Designing a minibinder against a Kribbella PKD domain-containing protein

The target was a PKD domain-containing protein from Kribbella.

Target sequence: MAQYRNVLFPKLGVKVQPVGRTLVNLDTIVYTDESKVSVNTVTLLGFPVVVEATPVSYTWHFGDGASVTTTTPGEAYPAKEITHKYMKRGNVKVTLTTNYAARYNVAGTGWQYVDGTVPIVGPATALLVREAVPVLVDPQR

Starting binder sequence: MKEDYEILIDDYKNFILENGFDDDVEEIVLAIEQKGDLTIVKYEYKKGNTTFYVAEVEDKDGASYDVVALSKEELEEI

The predicted pose of the binder on its target:
């Protein structure tokens, strides 16, 4: 069973705007453009099994200890659909856990529905959080 | 004067969000300076008619922040 998990349930990456670097207290945008219904056929105990994995929610881990769960995959600028404000400068890693609903059909005998969801953690996106201050506030004078 | 800097920072943040650090933004290095353990790189960020004057201040451990100036003259005095 474990050997099919990665094939059946795609790992979704995070797109971040601004790319690569953001600012303290800026509405940093996250989204994924890879979300889709995944249909695969695997052989299990000699039978063909069609497995359908459907994304039903998205848990965004911002790398600063914060997270949020949405039912949409987000959208790029200018929508600002899913945003996060970092309040401390430094390096963070942003990850997405995609929660899949699953159903399967053994040898065409009918659909069976898996109870609950399957959480799948995707690859991290590195992000540098910088602080921007005006000249009057510059700690180095 | 405080309101001018508040507007400047808000404008800079919105510019960064809209444009990121992508290839469409001109990053023109004006100076590279060393003050003690700090490395300071002074830039103009330009797109169209919009210009920001920014100093990136980086310490010996690689931690950094941006200082945003109202003018090129103010940037040069950092």
């Amino acid at each position: 069973m474990a050997q099919y998990r990665n094939v059946l349930f795609p790992k979704l990456g995070v797109k971040v705007q601004p790319v690569g670097r953001t600012l303290v207290n800026l509405d940093t945008i996250v989204y994924t453009d890879e979300s889709k219904v995944s249909v695969n056929t695997v052989t299990l105990l000699g039978f063909p099994v069609v497995v359908e994995a459907t994304p039903v929610s998205y848990t965004w881990h911002f790398g600063d200890g914060a997270s949020v769960t949405t039912t949409t995959p987000g959208e790029a600028y200018p929508a600002k659909e899913i945003t996060h404000k970092y309040m401390k400068r430094g390096n963070v890693k942003v990850t997405l856990t995609t929660n899949y609903a699953a159903r399967y059909n053994v040898a065409g005998t009918g659909w069976q529905y898996v109870d609950g969801t399957v959480p799948i953690v995707g690859p991290a996106t590195a992000l540098l959080v910088r602080e921007a201050v005006p000249v009057l506030v510059d700690p180095q004078r | 004067m405080k309101e001018d800097y508040e507007i400047l920072i808000d404008d800079y943040k919105n510019f960064i969000l809209e444009n990121g650090f992508d290839d469409d933004v001109e990053e023109i290095v004006l100076a590279i300076e060393q003050k003690g353990d700090l490395t300071i790189v002074k830039y103009e960020y330009k797109k169209g008619n919009t210009t920001f004057y920014v100093a990136e201040v980086e310490d010996k451990d690689g931690a950094s922040y941006d200082v945003v100036a109202l003018s090129k003259e103010e940037l040069e005095e950092i």

Nothing here was measured in an experiment, and every structure and binding effect is a computational prediction.

Trial 1. Think of the binder mutation Phe21 to Trp as a predicted upgrade to binding. In this loop position, Phe had rested against target Arg21, whereas Trp also reached target Pro18 and Leu23. The larger ring probably covered more nonpolar surface while staying beside the arginine. Trp21 was carried forward.

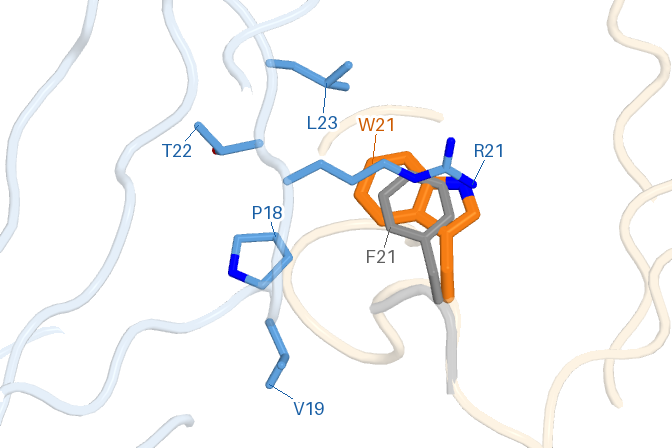
Binder Phe21 to Trp near target Pro18, Arg21 and Leu23, with the old side chain gray, the new one orange and target residues blue. These views use one predicted model apiece and draw its polar contacts as dashes; a bond that most other predictions lack is treated as absent in the text.

Trial 2. Binding was modelled for Lys2 to Leu, which neither helped nor hurt appreciably. Lys2, at the start of the binder's first helix, had lain against target Leu136, and Leu only grazed it. A hydrophobic side chain apparently had little to gain so far out. Lys2 stayed.

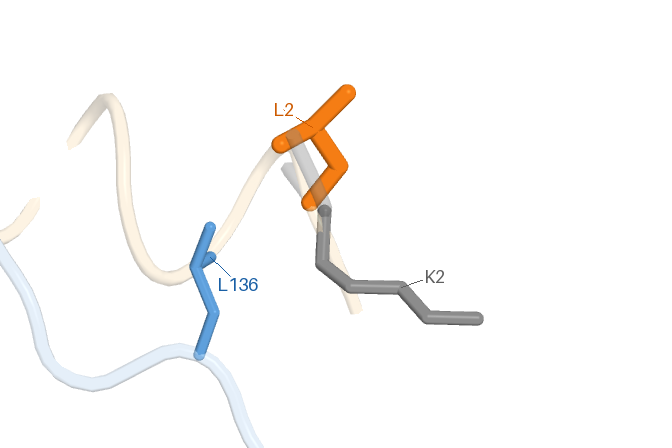
Binder Lys2 to Leu beside target Leu136.

Trial 3. The Trp21 to Gln variant was predicted to associate less readily than the best design so far. Gln gave up the ring's contacts with target Pro18 and Leu23 and merely brushed Val19 and Arg21. Elsewhere, binder Tyr65 lost its hold on target Val133 and Asp138. Together, Phe, Trp and Gln suggested that this site rewarded a broad aromatic face, and Trp21 was kept.

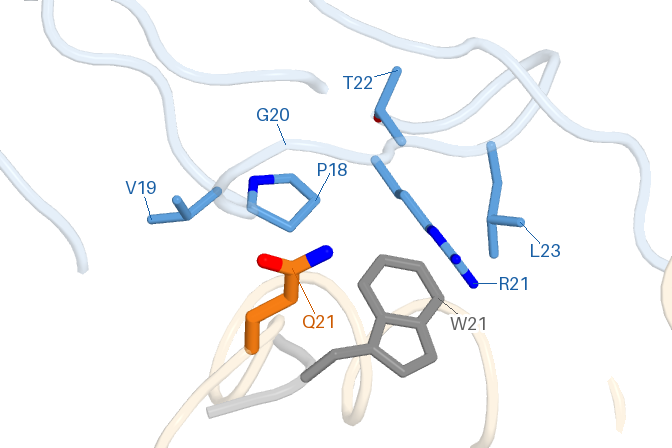
Binder Trp21 to Gln beside the target stretch from Pro18 to Leu23.

Trial 4. For the Lys13 to Arg variant, computed binding surpassed that of the best design so far. In that design, Lys13 of the first helix had contacted only target Leu26. Arg kept this contact, reached Asn25 and hydrogen-bonded to the backbone of Val24, as Lys had in the starting model. Its long side chain and guanidinium group may have held this target loop more reliably. Binder Ser64 also gained a hydrogen bond to target Arg130, and Arg13 was carried forward.

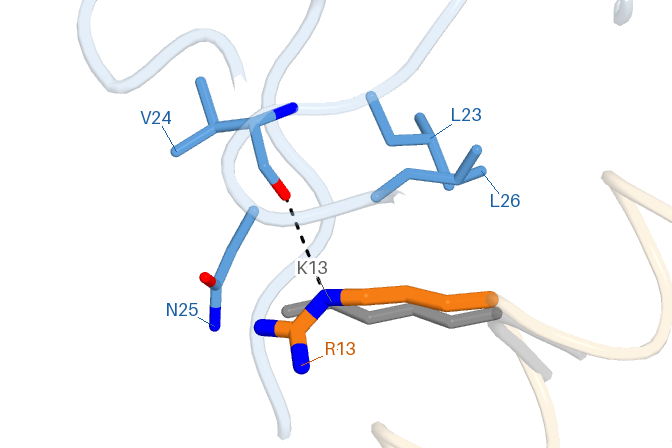
Binder Lys13 to Arg with target Val24, Asn25 and Leu26.

Trial 5. The Arg13 to Ser variant was expected to be a much weaker binder than the best design so far. Ser lost the contacts with target Val24 and Asn25 and scarcely reached Leu26, which also parted from binder Ile16 and Leu17. Ser can form hydrogen bonds, but it was probably too short to span the gap. Arg13 stayed.

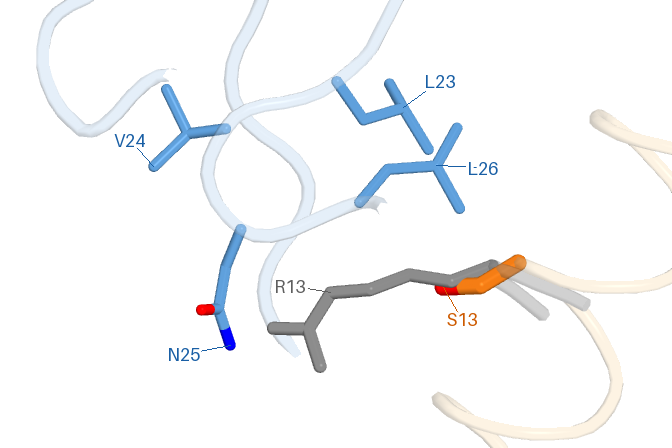
Binder Arg13 to Ser opposite target Val24, Asn25 and Leu26.

Trial 6. Think of Tyr5 to His as a roughly neutral mutation for predicted binding. From the first helix, Tyr had covered target Pro134, Val135 and Leu136, and His retained Pro134 and Val135. A smaller flat ring seemed sufficient for this nonpolar stretch, but with no clear gain, Tyr5 was kept.

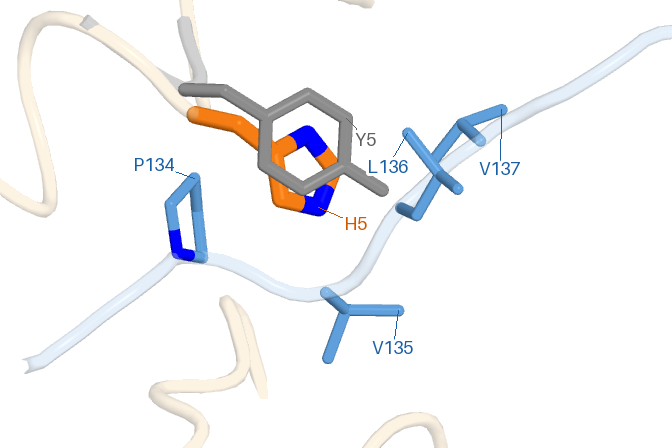
Binder Tyr5 to His alongside target Pro134, Val135 and Leu136.

Trial 7. Binding was computed for Ser64 to Asn, which hurt it greatly. Ser64, in the binder's fourth strand, had hydrogen-bonded to target Arg130, whereas Asn made only glancing contact with Arg89, Arg130 and Glu131. Binder Trp21 also lost a hydrogen bond to the backbone of target Arg21. The bulkier amide may have fitted poorly where a small hydroxyl had served, and Ser64 remained.

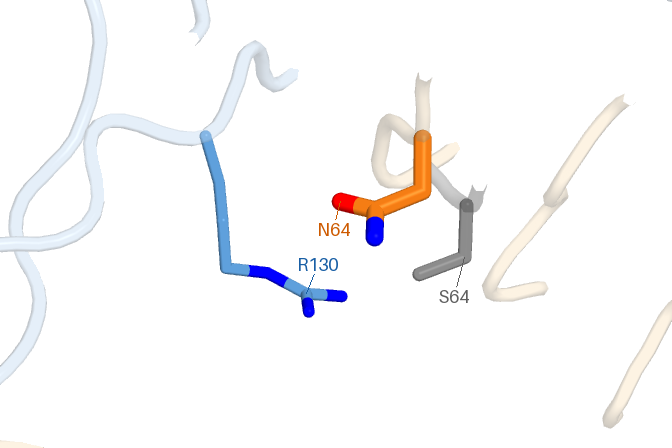
Binder Ser64 to Asn near target Arg130.

Trial 8. The Glu18 to His variant was predicted to associate far less readily than the best design so far. Glu18, in the first helix, had leaned against target Tyr77. His kept that contact and added a hydrogen bond to it, although binder Ile16 lost touch with target Leu26. These changes did not readily explain so large a decline, and Glu18 was retained.

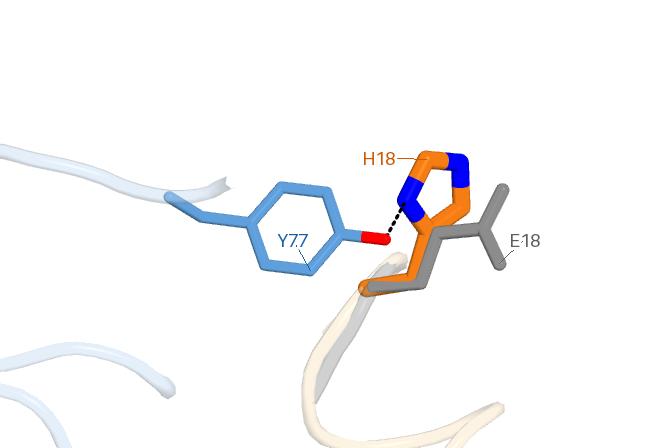
Binder Glu18 to His next to target Tyr77.

Trial 9. For the Tyr5 to Val variant, modelled binding trailed far behind that of the best design so far. Val reached target Pro134 but not Val135 or Leu136, and binder Glu74 also lost contact with target Val135. Since His had been tolerated, a ring's reach and flat shape probably mattered more than hydrophobicity alone. Tyr5 stayed.

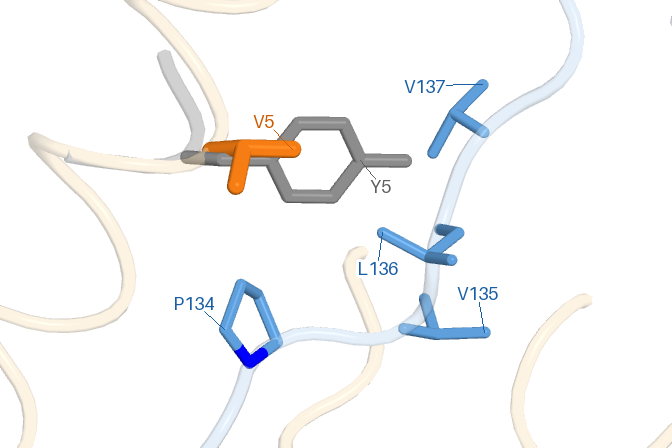
Binder Tyr5 to Val alongside target Pro134, Val135 and Leu136.

Trial 10. The Tyr12 to Ala variant was predicted to be a much weaker binder than the best design so far. Tyr12, in the first helix, had bridged target Leu23 and Ala132, which belong to separate strands. The variant could not be placed reliably on the target, so its contacts were unknown. Removing the ring plausibly left a hollow within the interface, and Tyr12 was kept.

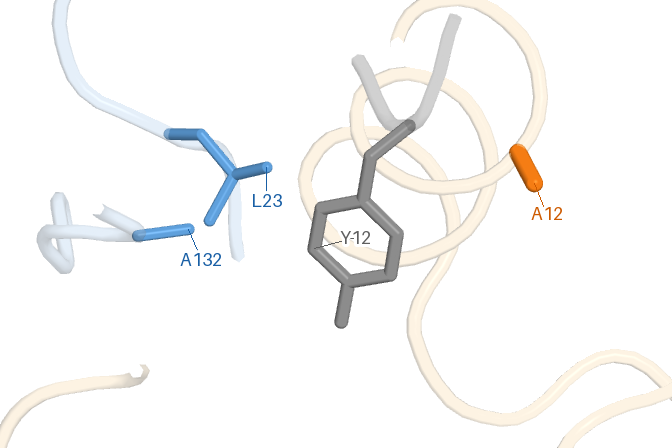
Binder Tyr12 to Ala, overlaid on the earlier design's pose, with target Leu23 and Ala132.

Trial 11. Think of Glu18 to Asp as a large downgrade to predicted binding. Like His, Asp stayed against target Tyr77 and added a hydrogen bond to it, while binder Leu17 lost its own contact with that ring. Asp preserved the negative charge, so charge alone was not enough. Glu's length or its greater tendency to form a helix may have mattered, and Glu18 remained.

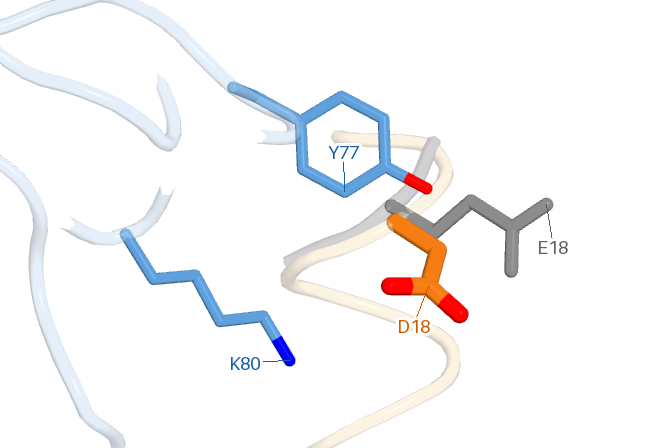
Binder Glu18 to Asp near target Tyr77 and Lys80.

Trial 12. Binding was modelled for Asp66 to Tyr, which helped it. In the fourth strand, Asp had formed a salt bridge with target Arg130 and contacted Ala132. Tyr hydrogen-bonded to target Arg21 and Arg130 and nestled against Leu23, Arg130 and Ala132, preserving the backbone hydrogen bonds to Glu131 and Val133. A ring that buried nonpolar surface while offering a hydroxyl apparently outweighed the lost salt bridge. Tyr66 was carried forward.

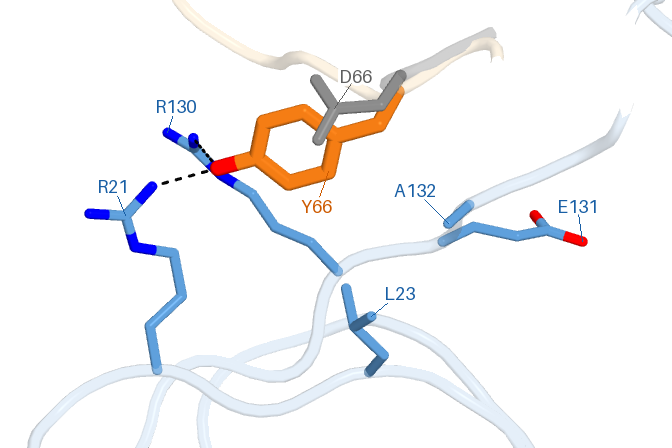
Binder Asp66 to Tyr among target Arg21, Leu23, Arg130 and Ala132.

Trial 13. The Val68 to Ala variant was expected to associate far less readily than the best design so far. Both residues made the same backbone hydrogen bonds from the fourth strand to target Val133 and Val135, so the contacts offered no explanation. Beta-branched Val favors strands more than Ala does and may have steadied this pairing. Val68 stayed.

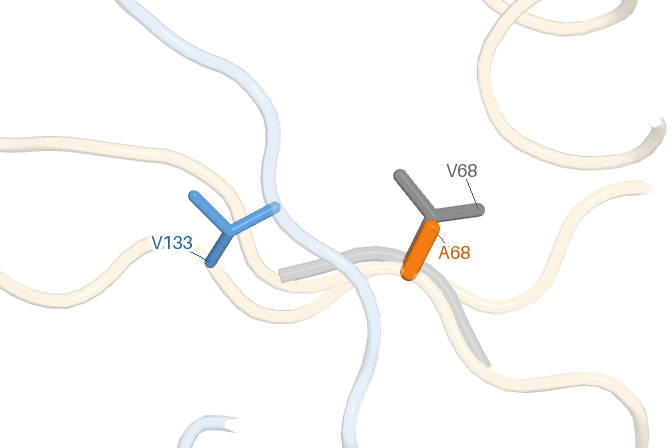
Binder Val68 to Ala beside target Val133.

Trial 14. With Arg13 to Ser, now made alongside Tyr66, computed binding trailed that of the best design so far. Ser contacted target Leu26 but again lost Asn25 and the hydrogen bond to the Val24 backbone. The penalty was smaller than in trial 5, perhaps because binder Ile16 and Leu17 kept their contacts with target Leu26. Arg13 was retained.

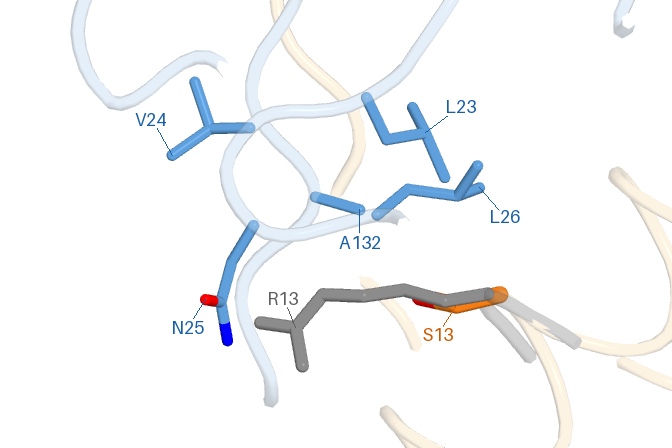
Binder Arg13 to Ser with target Val24, Asn25, Leu26 and Ala132.

Trial 15. The Tyr45 to Trp variant was essentially no different from the best design so far in predicted binding. At this position in the binder's second strand, neither ring made lasting contact with the target. The extra aromatic surface presumably had no partner, and Tyr45 stayed.

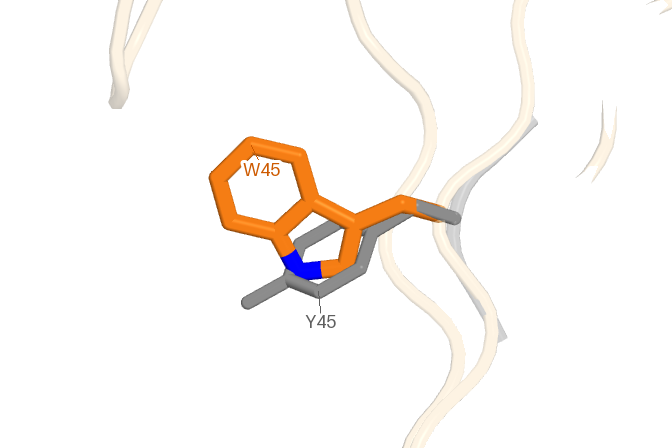
Binder Tyr45 to Trp, with no target residue close enough to be drawn.

Trial 16. Think of Glu74 to Asp as a predicted downgrade to binding. From the second helix, Glu had reached target Val135, whereas Asp made no steady contact. Binder Leu38 also parted from target Gln140, and binder Tyr65 from target Asp138 and Pro139. Shortening the side chain may have loosened the hold on the target's C-terminal tail, and Glu74 was kept.

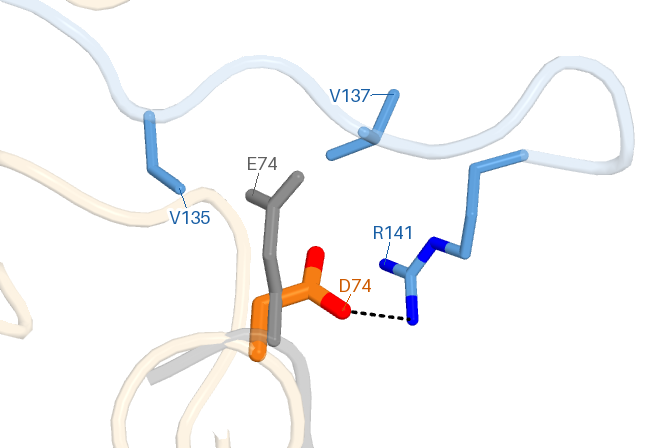
Binder Glu74 to Asp near target Val135, Val137 and Arg141.

The best design overall came from trial 12 and combined Phe21 to Trp, Lys13 to Arg and Asp66 to Tyr. It was predicted to bind far better than the starting design, and its interface was modelled with confidence.

Final binder sequence: MKEDYEILIDDYRNFILENGWDDDVEEIVLAIEQKGDLTIVKYEYKKGNTTFYVAEVEDKDGASYYVVALSKEELEEI

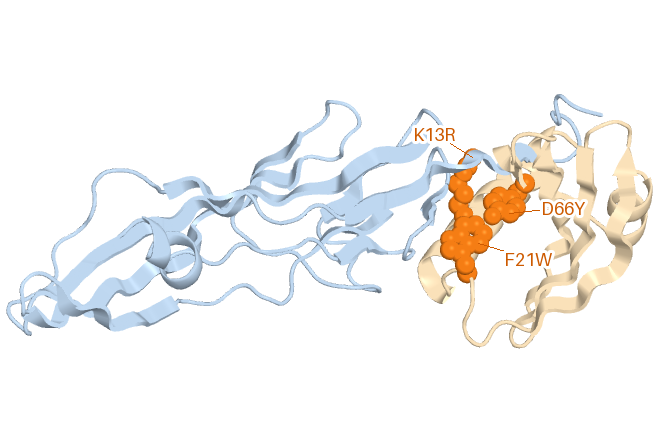
The whole final complex, with the target pale blue, the binder pale orange and the side chains that differ from the start as orange spheres.

The predictions favored a binder whose fourth strand paired, through the backbones of residues 66 and 68, with target Glu131, Val133 and Val135, and whose first helix supplied nonpolar contacts from Ile9, Ile16 and Leu17. They favored large aromatic side chains around target Leu23: Tyr12, Trp21 and Tyr66, with the latter two also hydrogen-bonding to target Arg21. Elsewhere on the binder, they preferred a ring at position 5 against target Pro134, a long Arg at 13 reaching the target Val24 backbone, a small Ser at 64 beside target Arg130, Val at 68, and Glu at 18 and 74.

The predictions argued against shrinking the aromatic anchors to Ala, Val or Gln, shortening Arg13 or either of those glutamates, and enlarging Ser64 to Asn. They gave no reward for added hydrophobicity at peripheral positions 2 and 45, and they disfavored His or Asp at 18 despite the extra hydrogen bond to target Tyr77.